Substitutions in a minibinder against a Bacteroidales abortive phage infection protein

Target sequence: MNKESVPTNGFILPIRGSRSYREILREAREGEIIKVRNGVYATFDALANGMIDINAIVPDGILCLYSAWYHYGMTTQIPDAYYVAIERKRKVRLPEAVDITLVYQKQDLLDIGRTTAIIDGIEVAIYNRERCLCDAIKYRNKIGIDVMAEILNSYLSYSQKNLNILQQYAKELRVYKILSNYLDVKI

Starting binder sequence: SLPFLAQIVLTRFFKEGEYEPFEKLAIYASGNDPKIAKEIKKKLEEAKKTGDLSEIMEYLNKVN

Backbone model:
């Protein structure tokens, strides 16, 4: 084990064929630990109380899509991974223990709407609500029009919305005409 | 409310049909309270019928 603290916190990646592997399987069978997926086990405490510093894992990554939408309460769709935007030419090695879905962005679009939030006690990079709406429009055919409409309605109900910034981002992200059409129907 | 990691793992368990690990983690995260555990079991059976996690996850975030 390294001398320095690692925020690993109870994830277990057993080596097949070892004696510890058989013990880990027994512990999972007896309910002492939990099988997260093939080859990945964790203590209940690690999963129930764990704090993941996503920016330590993916430097310069930005939480986006379902992770950001759910954080802001813009959708009831609970994320099944950390959705992280990165520049599209980057190569990143991801740990097996944490579910991360990379979302590739052109360099000149990556930082539009970048801000921070506290998630599970840790400050992380995230897109603001205006960028989140633009992304919902961009990805509407993948996530479904009903999910996109949910996110749009949430934004329009937000008392601190900034329509000027929204319009600026929508033009930069090339979703302005689509956004305007949805806003016309809504009004 | 539940930590973000816990919610992600529970969602994956449900989508993969891993209902026993879902139940155990949800109960553990709620302090192993017998009254909450009973409600979790009920709401999980409802979620299995509908395919919709929203009611059980709303409950878990409310009690935690």
């Amino acid at each position: 084990m390294n001398k320095e603290s690692v925020p690993t916190n109870g994830f277990i990646l057993p080596i097949r064929g070892s004696r510890s592997y058989r013990e880990i399987l027994r512990e999972a069978r007896e309910g002492e630990i939990i099988k997260v997926r093939n080859g990945v086990y964790a203590t209940f405490d690690a999963l129930a109380n764990g704090m993941i510093d996503i920016n330590a894992i993916v430097p310069d990554g930005i939480l986006c899509l379902y992770s950001a939408w759910y954080h802001y309460g813009m959708t009831t769709q609970i994320p099944d991974a950390y959705y992280v935007a990165i520049e599209r030419k980057r190569k990143v090695r991801l740990p097996e223990a944490v579910d991360i879905t990379l979302v590739y962005q052109k360099q000149d679009l990556l930082d539009i709407g970048r801000t921070t939030a506290i998630i599970d006690g840790i400050e992380v990079a995230i897109y603001n609500r205006e960028r989140c709406l633009c992304d919902a429009i961009k990805y509407r055919n993948k996530i479904g029009i009903d999910v996109m409409a949910e996110i749009l309605n949430s934004y329009l109900s937000y008392s601190q919305k900034n329509l000027n910034i929204l319009q600026q981002y929508a033009k930069e992200l090339r979703v302005y005409k689509i956004l305007s059409n949805y806003l016309d129907v809504k009004i | 409310s539940l930590p973000f990691l816990a919610q992600i793992v529970l969602t994956r368990f449900f989508k993969e049909g891993e209902y026993e690990p879902f139940e155990k983690l949800a109960i553990y995260a709620s302090g192993n309270d017998p009254k909450i555990a009973k409600e979790i079991k009920k709401k999980l059976e409802e979620a299995k019928k509908t395919g919709d996690l929203s009611e059980i996850m709303e409950y878990l975030n409310k009690v935690n």

The target was an abortive phage infection protein from Bacteroidales, or possibly one domain of it, and the binder was a helical protein of 64 residues. The binder's first helix lay across target Leu47, Ile52, Tyr70 and the stretch from Pro79 to Tyr82, a largely nonpolar surface with the acidic Asp80, Asp99 and Asp120 around it. Its second helix met target Ile34 and the helical segment from Phe44 to Ala48, while its fourth reached target Ile78.

All structures and effects on binding described here were computed predictions, not measurements. Each step made a substitution in the best design so far, called the incumbent, and was judged against it.

Step 1. Phe4→His changed a first-helix residue whose ring lay against target Ser67, Tyr70, Pro79, Tyr82 and Ile119, and whose backbone hydrogen-bonded to Asp120. With histidine introduced, the predicted affinity held about steady, and the starting design remained the incumbent. His4 kept the backbone bond but packed only against target Tyr82 and Ile119. Elsewhere, binder Ile8 lost target Pro79, binder Phe13 gained target Lys35, and binder Asn61 formed a hydrogen bond to target Tyr70. A smaller aromatic ring apparently sufficed, perhaps helped by these gains.

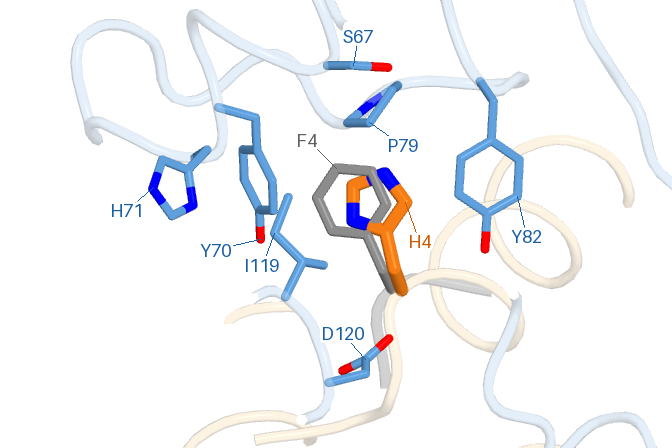
Phe4→His, with the old side chain gray, the new one orange, and target residues including Tyr70, Tyr82, Ile119 and Asp120 blue. Here and below, any dashes link polar atoms that lie close in one sampled model; the text follows the consensus of the predictions, so the two can differ.

Step 2. Pro3→Lys replaced a loop residue just before the first helix that rested on target Ala48. Following this substitution, the binder was predicted to bind more tightly, and it became the incumbent. Lys3 lay against target Asn49 and Asp120 instead. A long, positive side chain probably suited the neighborhood of the aspartate, although no salt bridge was seen.

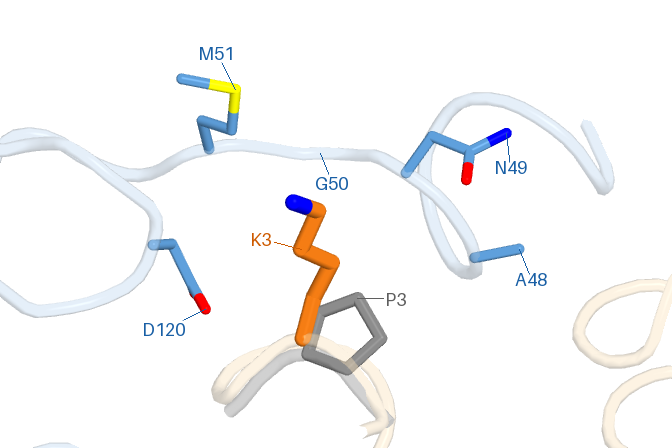
Pro3→Lys, shown with target Ala48, Asn49, Met51 and Asp120.

Step 3. Lys15→Tyr altered a first-helix residue that formed a salt bridge with target Asp80. The variant's modelled grip was far looser than before, and it was set aside. Tyr15 found no lasting contact with the target. A neutral ring cannot replace a charge pair, so losing the bridge was the likely cost.

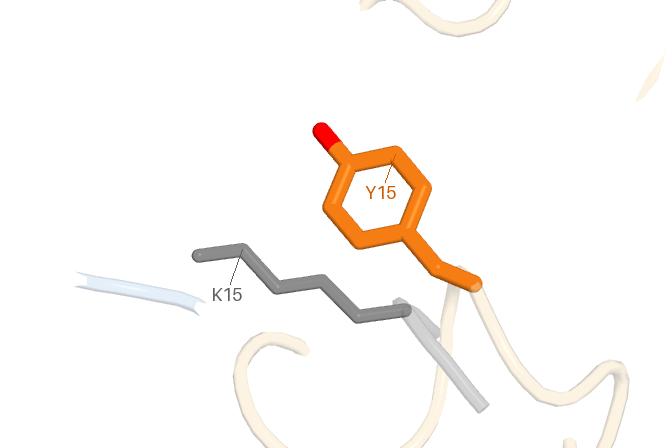
Lys15→Tyr, with the old binder laid onto the new pose and no target residue near enough to draw.

Step 4. Phe13→Met exchanged a first-helix ring that touched the target strand residues Ile34 and Val36. With methionine in place, the computed affinity was about unchanged, and the incumbent kept Phe13. Met13 held Ile34 but not Val36, while binder Lys3 gained target Met51 and binder Arg12 stopped packing against target Asp80. This patch seemed to accept a flexible hydrophobic chain about as readily as a ring.

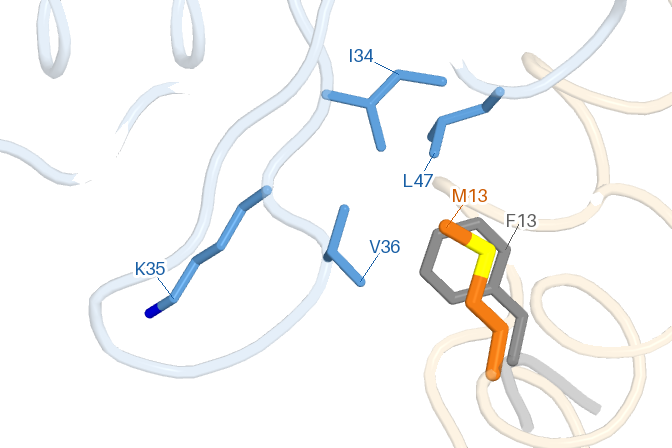
Phe13→Met, shown with target Ile34, Lys35, Val36 and Leu47.

Step 5. Ile8→Tyr changed a first-helix residue nestled against target Pro79, Asp80, Ala81 and Tyr82. After the change, the binder was expected to bind far less tightly, so Ile8 stayed. The variant could not be placed on the target with confidence, leaving no new contacts to interpret. The long ring may have been too bulky for a spot so close to the target chain.

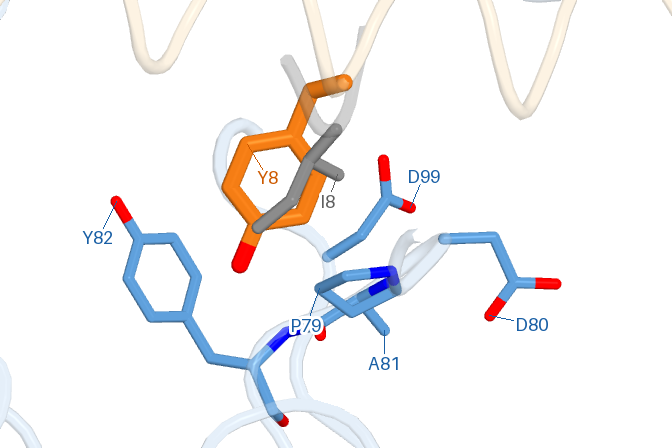
Ile8→Tyr, laid onto the incumbent's pose beside target Pro79 to Tyr82 and Asp99.

Step 6. Val9→Ile added one carbon to a first-helix side chain that met target Leu47. This variant's predicted hold on the target was much weaker, and valine was retained. No reliable binding arrangement emerged. Both residues are hydrophobic and branched at the beta carbon, so a snug fit with no spare room is a plausible reason, though the contacts did not establish it.

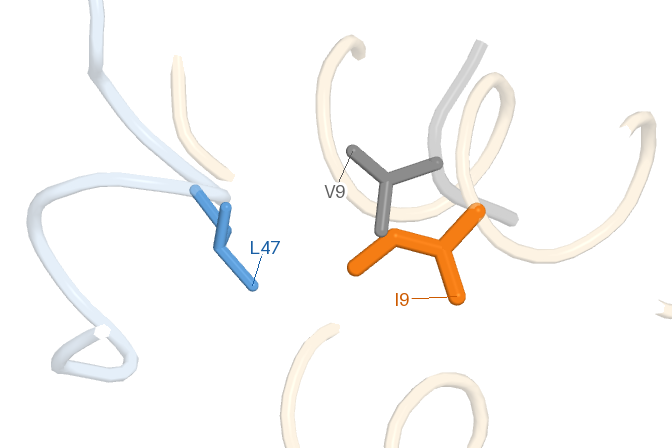
Val9→Ile, laid onto the incumbent's pose beside target Leu47.

Step 7. Lys24→Glu reversed the charge of a second-helix residue that leaned on target Phe44. With glutamate introduced, the predicted affinity fell sharply, and the incumbent stood. The variant's position on the target was uncertain. Lysine can offer an aromatic ring both a long hydrocarbon stem and a positive charge, and the shorter, negative glutamate probably matched it poorly.

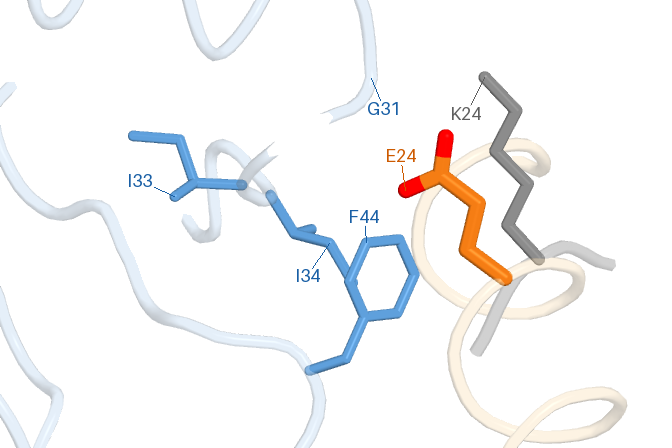
Lys24→Glu, overlaid on the incumbent's pose with target Gly31, Ile33, Ile34 and Phe44.

Step 8. Lys24→Ser put a small, neutral residue at the same contact with target Phe44. Following this substitution, binding was predicted to be far weaker, and Lys24 again stayed. Ser24 made no consistent contact, and the binder shifted: its Phe4 lost target Ile119 and the backbone bond to Asp120, and its Leu5 lost target Ile52. Since serine also fared badly, the absence of lysine's reach or charge seems a better explanation for both results than glutamate's negative charge alone.

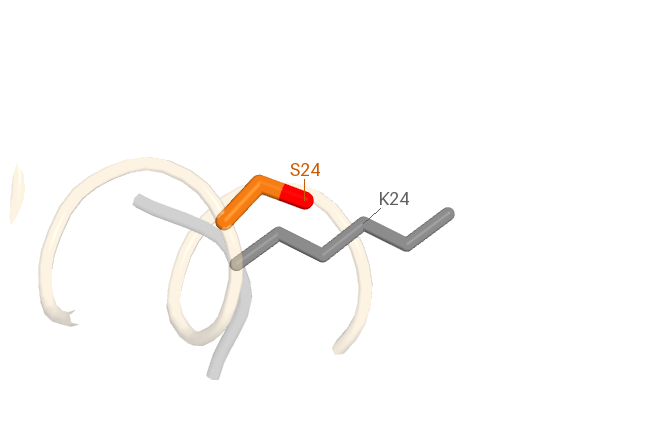
Lys24→Ser, with the old binder laid onto the new pose and no target residue within drawing distance.

Step 9. Phe4→Leu replaced the ring that, in the incumbent, touched target Ser67, Pro79, Tyr82 and Ile119 beside the backbone bond to Asp120. The variant's computed grip was far looser, and it was dropped. It had no dependable pose. Because histidine had been tolerated and the more hydrophobic leucine was not, a flat aromatic shape probably mattered more here than hydrophobicity alone.

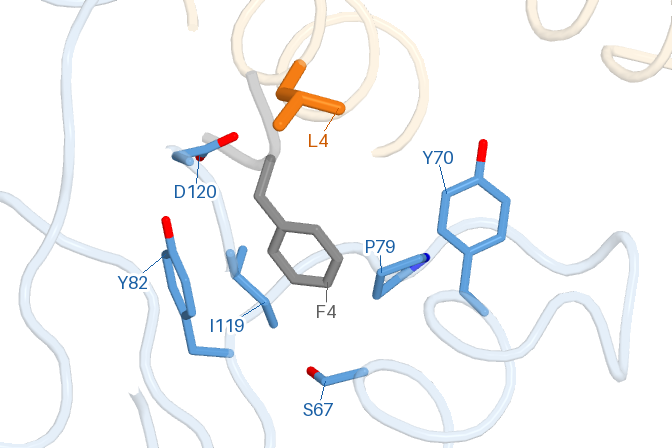
Phe4→Leu, overlaid on the incumbent's pose with target residues including Ser67, Pro79, Tyr82 and Ile119.

Step 10. Ile8→Arg brought a positive charge to the position lying against target Pro79 through Tyr82. With arginine introduced, the modelled affinity dropped steeply, and isoleucine was kept. No trustworthy placement was found, despite the nearby target Asp80 as a possible partner. Together with the tyrosine result, this suggested a space suited to a compact, nonpolar side chain.

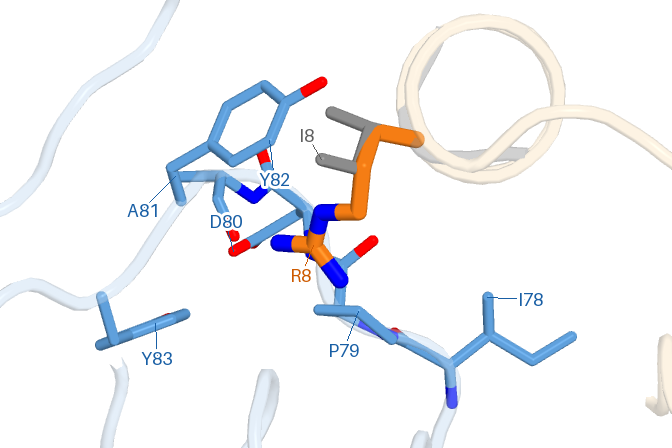
Ile8→Arg, laid onto the incumbent's pose beside target Ile78 to Tyr83.

Step 11. Tyr28→Leu changed a second-helix residue that covered target Phe44, Asp45 and Ala48. After this substitution, the binder was predicted to bind much less tightly, leaving the incumbent in place. How the variant sat on the target was unresolved. Leucine is hydrophobic, but it probably could not span this target helix as the broad tyrosine ring had.

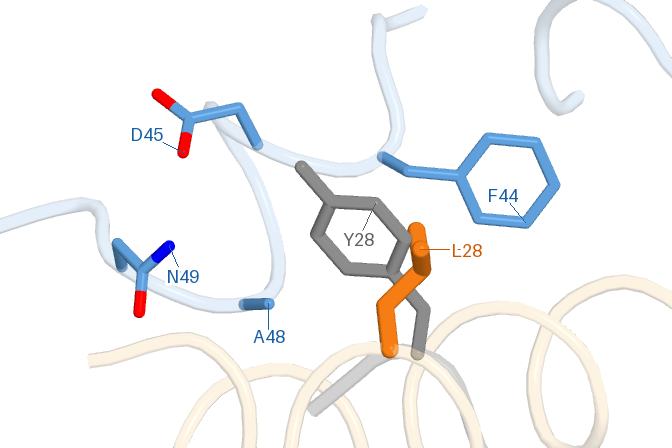
Tyr28→Leu, overlaid on the incumbent's pose with target Phe44, Asp45, Ala48 and Asn49.

Step 12. Tyr28→Ala exchanged that same ring over target Phe44, Asp45 and Ala48 for a methyl group. The variant's expected grip was far looser than the incumbent's, and Tyr28 stayed. Again no convincing pose appeared. Alanine favors helices and is unlikely to clash, so both results at this position pointed to the missing tyrosine contacts as the cause.

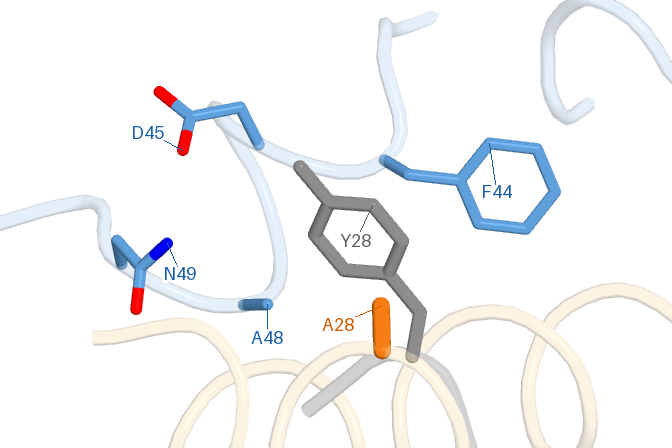
Tyr28→Ala, laid onto the incumbent's pose beside target Phe44, Asp45, Ala48 and Asn49.

Step 13. Ala29→Asn altered the next residue of the second helix, which only grazed target Ala48. With asparagine introduced, the predicted affinity fell a long way, and alanine was retained. The complex could not be modelled with confidence, and so slight an original contact did not explain the loss. Asparagine is larger, polar and less comfortable in helices, so it may have crowded the interface or disturbed the binder's fold.

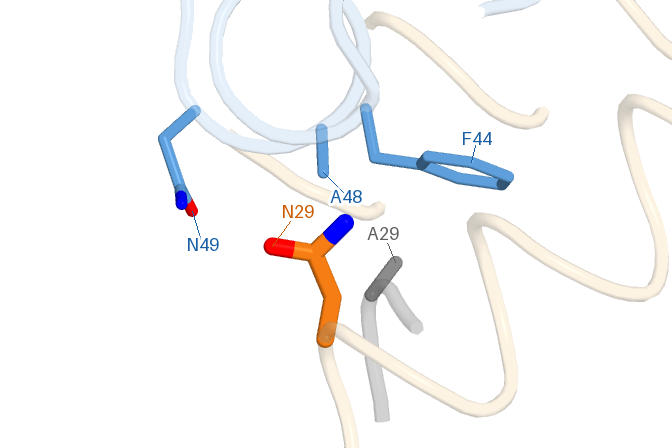
Ala29→Asn, overlaid on the incumbent's pose with target Phe44, Ala48 and Asn49.

Step 14. Ser54→Lys changed a fourth-helix residue that had no regular contact with the target. Following this substitution, the binder was predicted to bind more tightly, and the variant, carrying both Lys3 and Lys54, became the incumbent. Lys54 reached Thr76 in a target loop. Meanwhile, binder Lys3 gained target Met51 and binder Leu5 lost target Phe11. The longer side chain probably helped by extending the edge of the interface, though the changes elsewhere may have contributed.

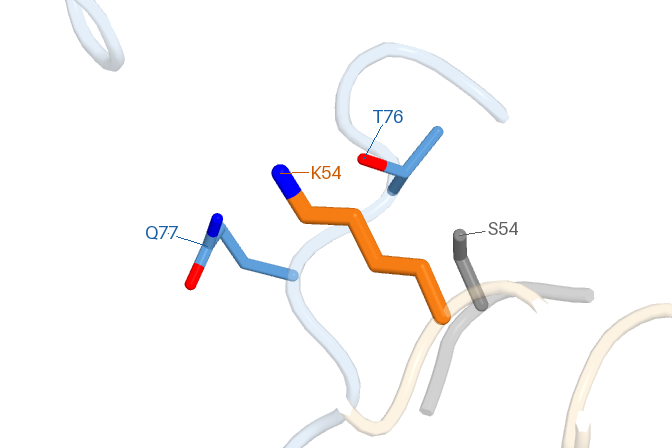
Ser54→Lys, shown with target Thr76 and Gln77.

Step 15. Lys3→Ile replaced the loop residue that now touched target Asn49, Met51 and Asp120. This variant's predicted hold was far looser than before, so Lys3 was kept. Its placement was too uncertain to assign contacts. Losing the charge near Asp120 may have mattered, but the uncharged proline had supported a defined interface, so isoleucine's branched shape may also have suited this loop poorly.

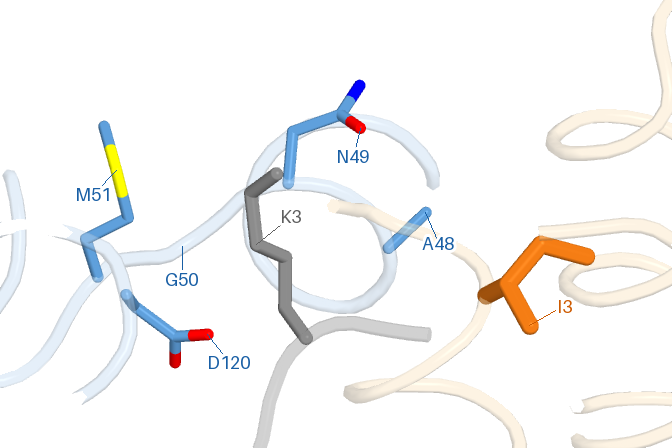
Lys3→Ile, laid onto the incumbent's pose beside target Ala48 to Met51 and Asp120.

Step 16. Ala6→Leu enlarged a first-helix residue that sat against target Ala48. With leucine introduced, the computed affinity fell greatly, and the substitution was not carried forward. Leu6 still touched Ala48, but binder Leu25 no longer did. The larger side chain may have displaced its neighbor from a surface they had shared.

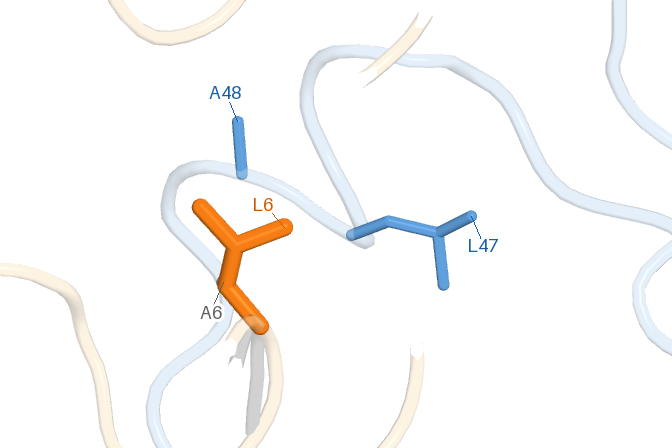
Ala6→Leu, shown with target Leu47 and Ala48.

The best design overall was the incumbent from step 14, Pro3→Lys + Ser54→Lys. It was predicted to bind far better than the starting design, and its interface was modelled with confidence.

Final binder sequence: SLKFLAQIVLTRFFKEGEYEPFEKLAIYASGNDPKIAKEIKKKLEEAKKTGDLKEIMEYLNKVN

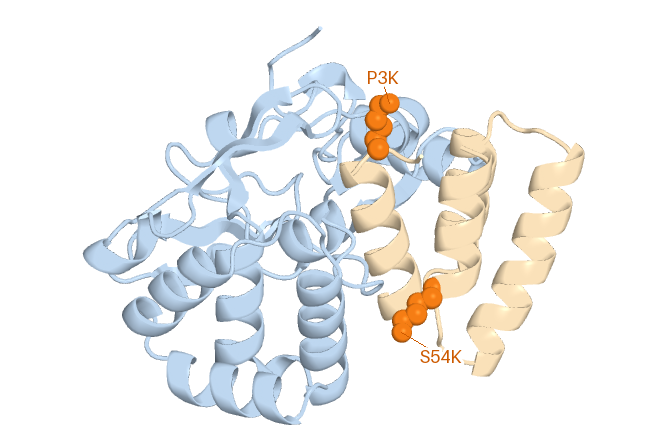
The whole final complex, with the target pale blue, the binder pale orange, and the substituted Lys3 and Lys54 side chains as orange spheres.

The predictions favored a closely fitted core on the binder's first and second helices. It called for an aromatic ring at position 4, either phenylalanine or histidine, against target Tyr82 and Ile119, and a compact isoleucine at 8 against target Pro79 to Tyr82. Valine suited position 9 against target Leu47, and tyrosine suited 28 across target Phe44 to Ala48. Position 13 accepted either phenylalanine or methionine against target Ile34, whereas 6 and 29, both beside target Ala48, did better as small alanines.

Around that core, the predictions favored long, positive lysines: at binder position 3 near target Asp120, at 15 paired with Asp80, at 24 against Phe44 and at 54 reaching Thr76. They argued against enlarging binder positions 6, 8, 9 or 29, removing the rings at 4 or 28, or giving up those lysines. Both predicted gains came from leaving the core residues alone and reaching additional target surface at its edges.